The target was a DUF6514 family protein from Cellulosilyticum. Its binding site was mostly helical, with nonpolar side chains lying among several acidic ones.

Target sequence: MTIEKVLVGKNDLPLGTVNYYMIKKLGYYGEDFYGVEVAESSSDQMTSHIEYFSENAAEANELVTALYKNSVSGVHLQEVIDELIH

The binder was an antibody Fv with a heavy chain (HC) and a light chain (LC), each numbered sequentially rather than by an antibody scheme.

Starting design: VH: EVQLVESGGGLVQPGGSLRLSCVASGLSFKLSIMSWVRQAPGKGLEWVSAIKGKGGTTYYSDSVKGRFTISRDSSMNTLYLQMDSLRVEDTAVYFCAREGFLIVGGVVHLSSLFNYWGQGTLVTVSS VL: QSVVTQPPSVSAAPGQKVTISCSGGSFVNDGSLFSWYQQLPGTAPKLLIYDNNQRSSGIPDRFSGSKSGTSATLDITGLQTGDEADYYCGTVDSSLNAIVFGGGTKLTVL

Initially, HC CDR-H1 lay against target Phe53, Glu59, Leu63 and Ile85, CDR-H2 reached Glu83, and CDR-H3 covered a patch including Glu62, Ala66, Val80 and Leu84. All structures and outcomes here were computed, and none was checked by experiment.

## Trial 1: HC Ser28, Ile103 and Gly105

The replacements were HC Ser28 to Ala, Ile103 to Pro and Gly105 to Asn. Ser28 had rested on target Glu59 and Ile103 on Asn70, Val72 and Val80, while Gly105 only grazed the target. Predicted affinity fell sharply, and the starting design remained the incumbent. No reliable pose emerged. Proline may have distorted CDR-H3, but the three effects could not be separated.

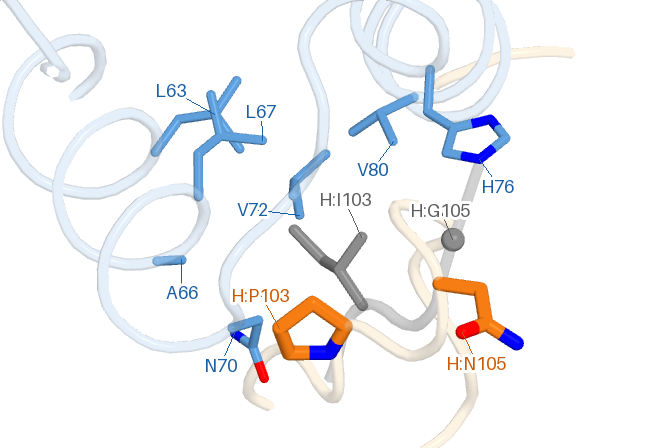
HC Ile103 to Pro and Gly105 to Asn, overlaid on the earlier pose near target Asn70, Val72 and Val80, with old side chains gray, new ones orange and target residues blue. Each close-up shows one of several predicted models, with close polar atoms joined by dashes; only those that persist from model to model count as bonds in the text.

## Trial 2: HC Ile33 and Gly55

HC Ile33 to Ala was paired with Gly55 to Gln. Ile33 had made no steady target contact, and Gly55 had only brushed target His86. The predicted interface was far worse than the incumbent's, and the binder could not be placed confidently. The old contacts did not explain this; Ile33 may have supported the loops from within.

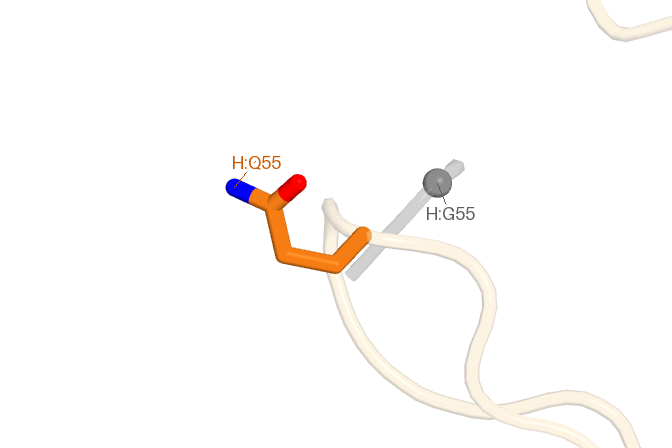
HC Gly55 to Gln, with no target residue close enough to draw.

## Trial 3: HC Leu31 and Gly53

HC Leu31 to His came with Gly53 to Phe. Leu31 had nestled among target Phe53, Glu59, Leu63 and Ile85, and HC Gly53 had skimmed target Glu83 and Leu84. The pair was modelled as a strongly affinity-reducing change, with no dependable pose. Either a polar ring in a largely nonpolar patch or added bulk at the glycine could have been responsible.

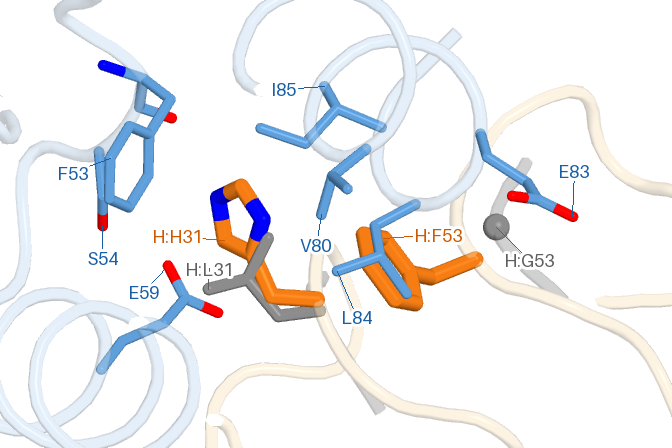
HC Leu31 to His and Gly53 to Phe, overlaid on the earlier pose near target Phe53, Glu59, Glu83 and Leu84.

## Trial 4: HC Phe101

HC Phe101 to Leu altered a CDR-H3 residue that had lain against target Glu62, Leu63, Ala66 and Leu84. It was predicted to enhance affinity and became the incumbent. Leu101 kept the Ala66 and Leu84 contacts, and its backbone hydrogen-bonded to target Asn70. HC Lys30 gained a salt bridge to target Glu59, while HC Leu31 lost target Phe53. The smaller side chain probably let the loop settle against the helix.

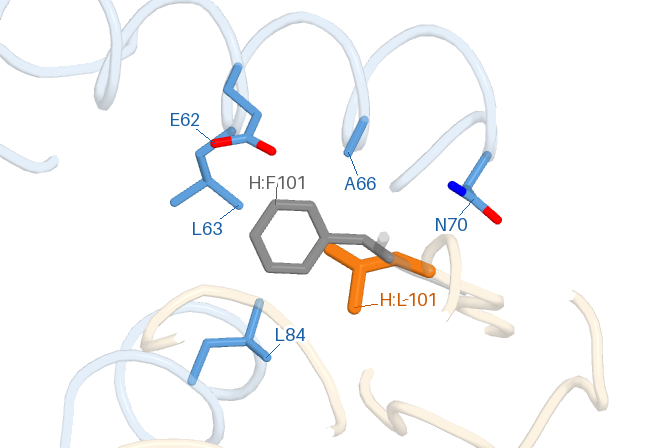
HC Phe101 to Leu beside target Glu62, Leu63, Ala66, Asn70 and Leu84.

## Trial 5: HC Ser28

HC Ser28 to Pro changed a CDR-H1 residue that, in the incumbent, hydrogen-bonded to target Glu59. According to the model, it likely diminished binding greatly. Pro28 leaned on target Ala58 and Glu59, and the pose shifted. Proline cannot donate a hydrogen bond and restricts the backbone, either of which may have unseated the loop.

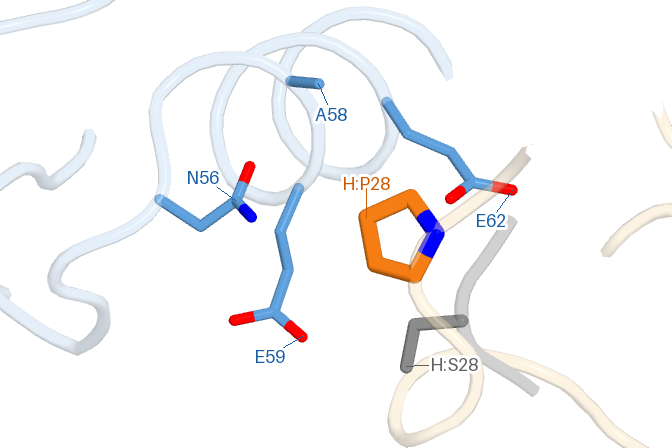
HC Ser28 to Pro beside target Asn56, Ala58, Glu59 and Glu62.

## Trial 6: HC Val108

HC Val108 to Pro was tried in CDR-H3, where the valine had touched target Glu83 and Leu84 and hydrogen-bonded to Glu83 through its backbone. Computed affinity dropped steeply, and no convincing pose remained. Proline lacks the amide hydrogen that this bond probably required.

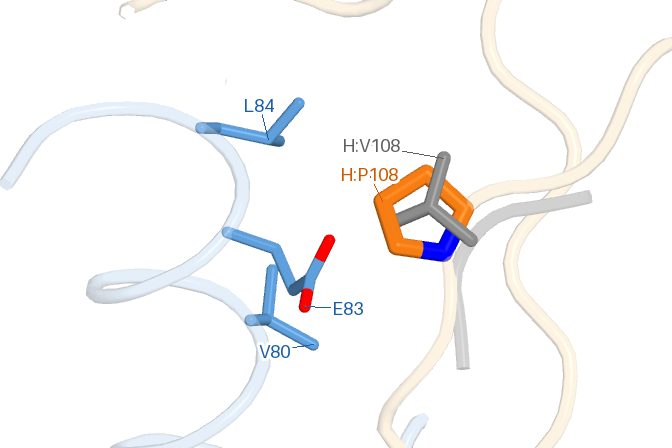
HC Val108 to Pro near target Val80, Glu83 and Leu84.

## Trial 7: HC Lys30, Leu31 and Val107

This trial combined HC Lys30 to Arg, Leu31 to Ile and Val107 to Arg. Lys30 had formed a salt bridge with target Glu59, Leu31 had contacted Glu59, Leu63 and Ile85, and Val107 had scarcely reached Glu83. The predicted interface improved on the incumbent's, and all three were carried forward.

Arg30 kept the salt bridge, lay along target Glu59 and Ile85, and hydrogen-bonded to the backbone of target Phe53. Ile31 added target Glu62, Arg107 formed a salt bridge with target Glu83, and HC Ser28 regained packing against Glu59. Arginine's reach and charge plausibly suited this acidic surface, though no replacement was isolated here.

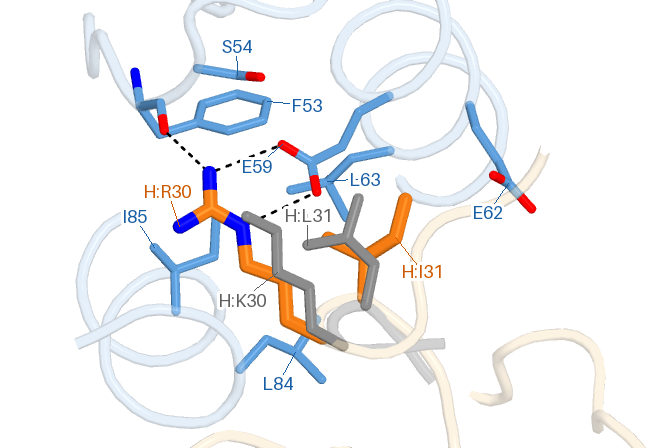
HC Lys30 to Arg and Leu31 to Ile among target Phe53, Glu59, Glu62, Leu63 and Ile85.

## Trial 8: HC Arg30 and Leu101

HC Arg30 to Asn was combined with Leu101 to Glu. Arg30 had engaged target Phe53, Glu59 and Ile85, and Leu101 had met target Ala66, Asn70 and Leu84. In the model this was a severely affinity-reducing change, leaving the pose uncertain. Removing a positive charge and adding a negative one probably suited the acidic site poorly.

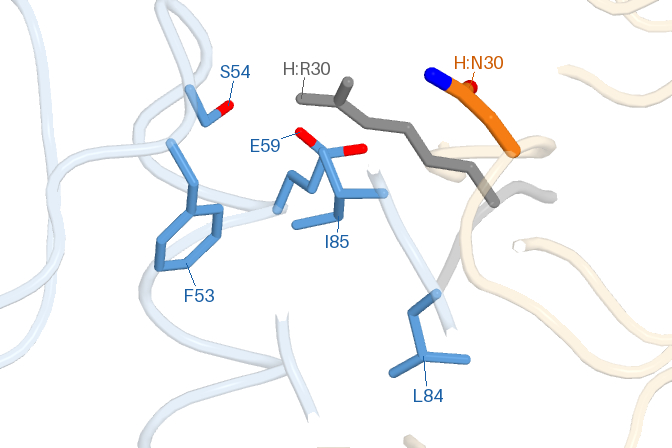
HC Arg30 to Asn, overlaid on the earlier pose near target Phe53, Glu59 and Ile85.

## Trial 9: HC Arg30

HC Arg30 to Tyr put an aromatic ring in place of the side chain spanning target Phe53, Glu59 and Ile85. Compared with the incumbent, it was predicted to reduce affinity. Tyr30 only brushed target Leu84, although HC Gly55 gained a backbone-to-backbone hydrogen bond with target His86. That bond apparently could not make up for the arginine's salt bridge, hydrogen bond and packing.

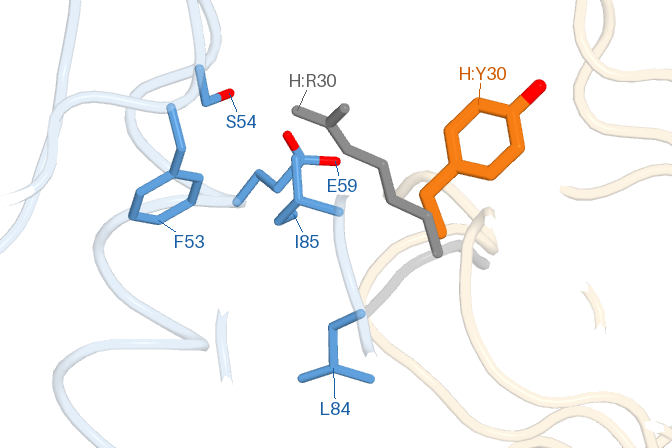
HC Arg30 to Tyr near target Phe53, Glu59, Leu84 and Ile85.

## Trial 10: HC Arg30

HC Arg30 to Asn was next tried alone, at the same contact with target Phe53, Glu59 and Ile85. The model indicated much weaker binding. Asn30 made only glancing contact with target Glu59 and Leu84, and the pose moved. Together with the tyrosine result, this suggested that the position needed both length and positive charge.

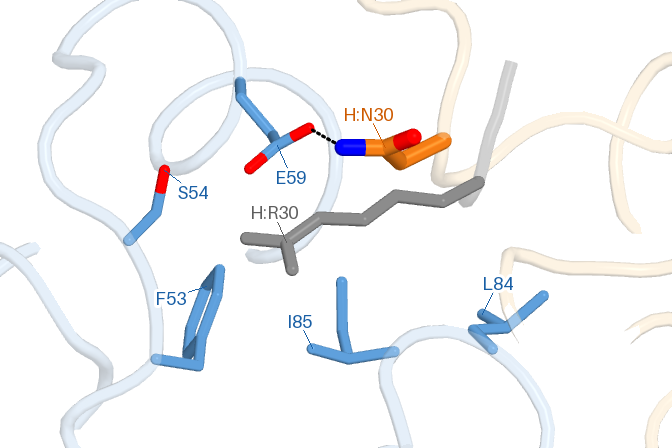
HC Arg30 to Asn near target Phe53, Glu59, Leu84 and Ile85.

## Trial 11: HC Ser32 and Arg107

HC Ser32 to Gly accompanied Arg107 to Lys. Ser32 had lightly touched target Leu84, and Arg107 had paired with target Glu83. Expected affinity fell far below the incumbent's. The binder took a different pose, with the Gly32 backbone hydrogen-bonded to target Gln78 and Lys107 lacking any steady contact. A looser CDR-H1, lysine's shorter reach, or both may have been the cause.

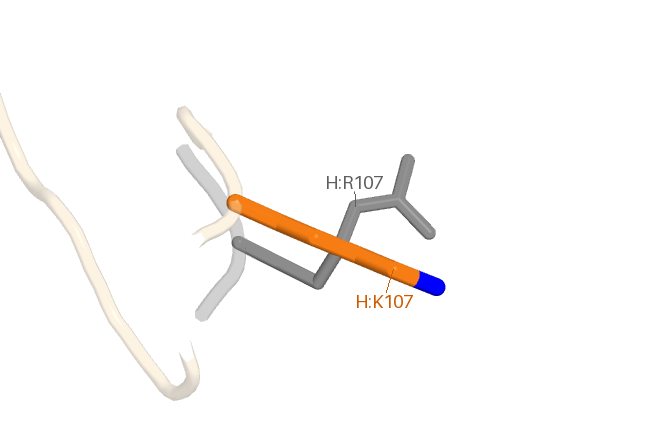
HC Arg107 to Lys, with the old binder overlaid on the new pose and no target residue close enough to draw.

## Trial 12: HC Gly55 and Leu113

HC Gly55 to Arg in CDR-H2 was joined by Leu113 to Glu in CDR-H3. Neither old residue had steadily contacted the target. The predicted interface was better, and this variant became the incumbent. Arg55 hydrogen-bonded to the backbones of target Asp82 and His86 and rested against His86. Glu113 made no steady contact, and HC Leu101 lost target Leu84. Arginine probably suited the exposed carbonyls at the helix end, though this trial alone could not assign credit.

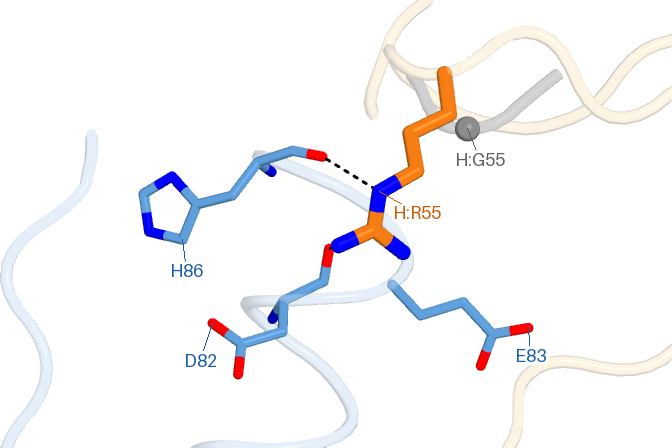
HC Gly55 to Arg beside target Asp82, Glu83 and His86.

## Trial 13: HC Leu101

HC Leu101 to Gln placed a polar side chain where leucine had touched target Ala66 and bonded through its backbone to Asn70. It was computed to be a strongly affinity-reducing change. Gln101 kept both contacts, so these did not explain the loss. One possibility was the cost of partly burying an amide against a nonpolar surface.

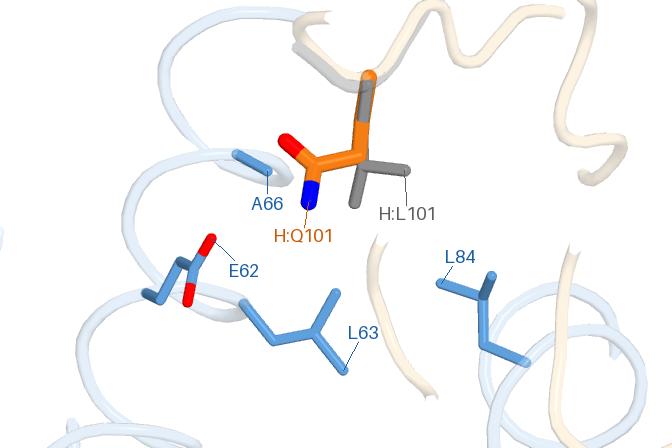
HC Leu101 to Gln near target Glu62, Leu63, Ala66 and Leu84.

## Trial 14: HC Leu101 and Val108

HC Leu101 to Ile was tried with Val108 to Ile. Leu101 had contacted target Ala66 and Asn70, and Val108 target Glu83 and Leu84. The pair was predicted to lower affinity relative to the incumbent. All those contacts persisted, and HC Ile103 gained one with target Leu67, so the contacts offered no explanation. Side-chain shape may have mattered at either position.

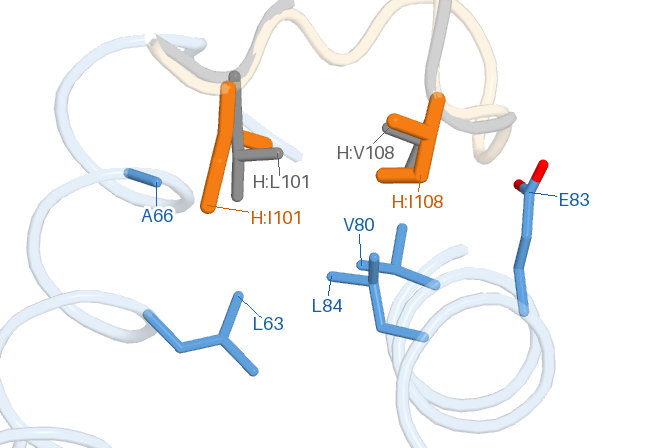
HC Leu101 to Ile and Val108 to Ile near target Leu63, Ala66, Val80, Glu83 and Leu84.

## Trial 15: HC Arg98 and Leu101

HC Arg98 to Tyr came with Leu101 to Thr. Arg98 had formed a salt bridge with target Glu62, and Leu101 had met target Ala66 and Asn70. By the model's account, binding likely weakened greatly, and no trustworthy pose was found. Losing the charge pair, shrinking the nonpolar contact, or both could account for this.

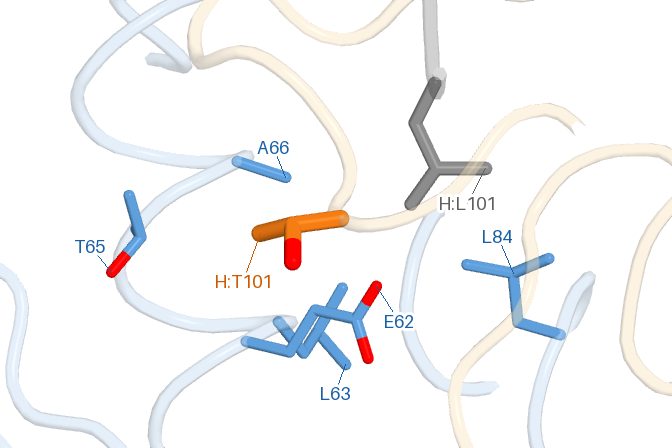
HC Leu101 to Thr, overlaid on the earlier pose near target Glu62, Leu63, Ala66 and Leu84.

## Trial 16: HC Arg55

HC Arg55 to Gly reverted the residue that had engaged target Asp82 and His86, leaving HC Glu113 in place. Predicted affinity fell. Gly55 made no steady contact, and HC Arg107 lost its salt bridge to target Glu83. HC Ser28 switched its hydrogen bond from target Glu59 to Glu62, while HC Ile31 and Lys54 gained contacts with target Ile85 and His86, respectively. This single reversion supported a contribution from Arg55 itself.

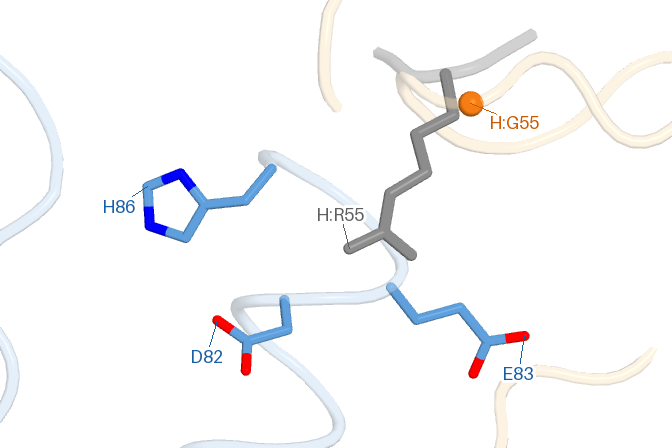
HC Arg55 to Gly near target Asp82, Glu83 and His86.

## Trial 17: HC Arg55, Arg98 and Leu101

The replacements were HC Arg55 to Ser, Arg98 to Pro and Leu101 to Phe. On the target, the first had engaged Asp82 and His86, the second Glu62, and the third Ala66 and Asn70. The modelled interface was much poorer than the incumbent's. Ser55 only grazed target Glu83 and Pro98 had no steady contact, while Phe101 kept leucine's contacts and added target Leu84. Loss of both arginines was a plausible cause, but was not isolated.

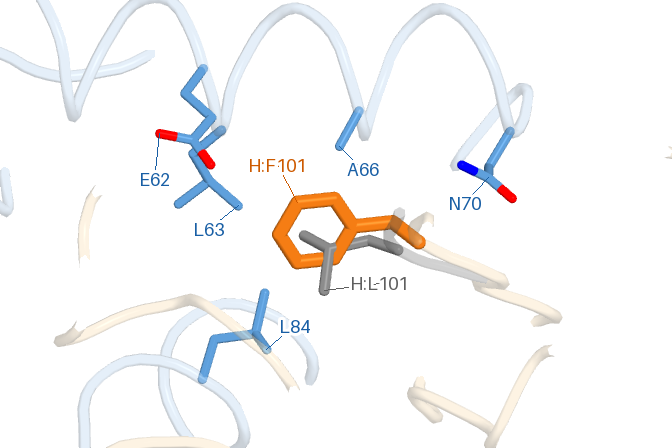
HC Leu101 to Phe beside target Glu62, Leu63, Ala66, Asn70 and Leu84.

## Trial 18: HC Ile103

HC Ile103 to Pro was tried alone. The isoleucine had sat against target Ala66, Asn70, Val72 and Val80, with a backbone hydrogen bond to Asn70. The replacement was predicted to reduce affinity greatly. The pose shifted, leaving Pro103 just skimming target Gln78. HC Arg30 lost its packing against target Glu59 and Ile85, and HC Ile31 lost target Leu63. Proline probably removed an anchor that also helped position CDR-H1.

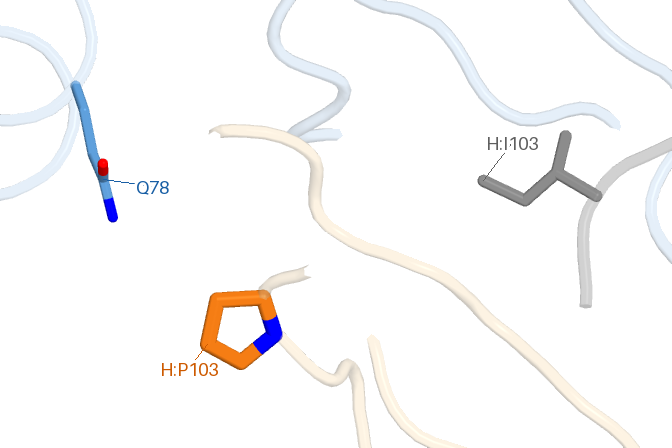
HC Ile103 to Pro near target Gln78, with the old binder overlaid on the new pose.

## The final design

The best design was the incumbent from trial 12, carrying HC Lys30 to Arg, Leu31 to Ile, Gly55 to Arg, Phe101 to Leu, Val107 to Arg and Leu113 to Glu, with the LC unchanged. It was predicted to bind far better than the starting design, and its interface was modelled with confidence.

Final design: VH: EVQLVESGGGLVQPGGSLRLSCVASGLSFRISIMSWVRQAPGKGLEWVSAIKGKRGTTYYSDSVKGRFTISRDSSMNTLYLQMDSLRVEDTAVYFCAREGLLIVGGRVHLSSEFNYWGQGTLVTVSS VL: QSVVTQPPSVSAAPGQKVTISCSGGSFVNDGSLFSWYQQLPGTAPKLLIYDNNQRSSGIPDRFSGSKSGTSATLDITGLQTGDEADYYCGTVDSSLNAIVFGGGTKLTVL

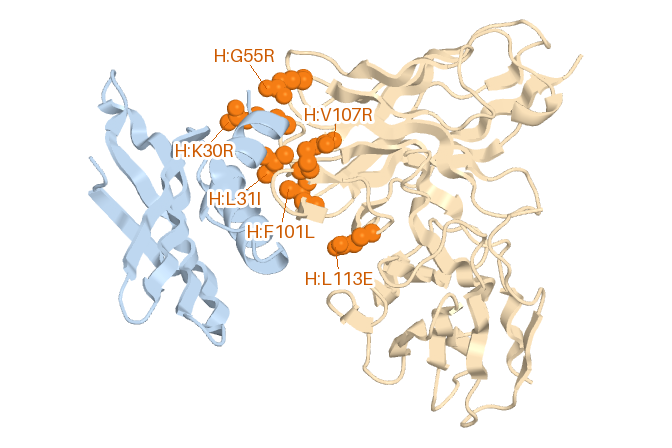
The whole final complex, with the target pale blue, the binder pale orange and side chains that differ from the start as orange spheres.

## What the predictions favored

The predictions favored HC loops that surrounded a nonpolar center with long, positively charged side chains. HC Arg30 paired with target Glu59, HC Arg98 with Glu62, and HC Lys52 and Arg107 with Glu83, while HC Arg55 reached the target backbone at Asp82 and His86. Single replacements supported Arg30 and Arg55 most directly.

In the center, the favored side chains were aliphatic: HC Ile31 on target Leu63, HC Leu101 on Ala66, HC Ile103 on Val72 and Val80, and HC Val108 on Leu84. At HC 101, leucine did better than either phenylalanine or glutamine.

The predictions argued against giving up arginine at HC 30 or 55, against polar side chains at HC 101, and against proline at HC 28, 103 or 108, where the original residues hydrogen-bonded to target Glu59, Asn70 and Glu83, respectively.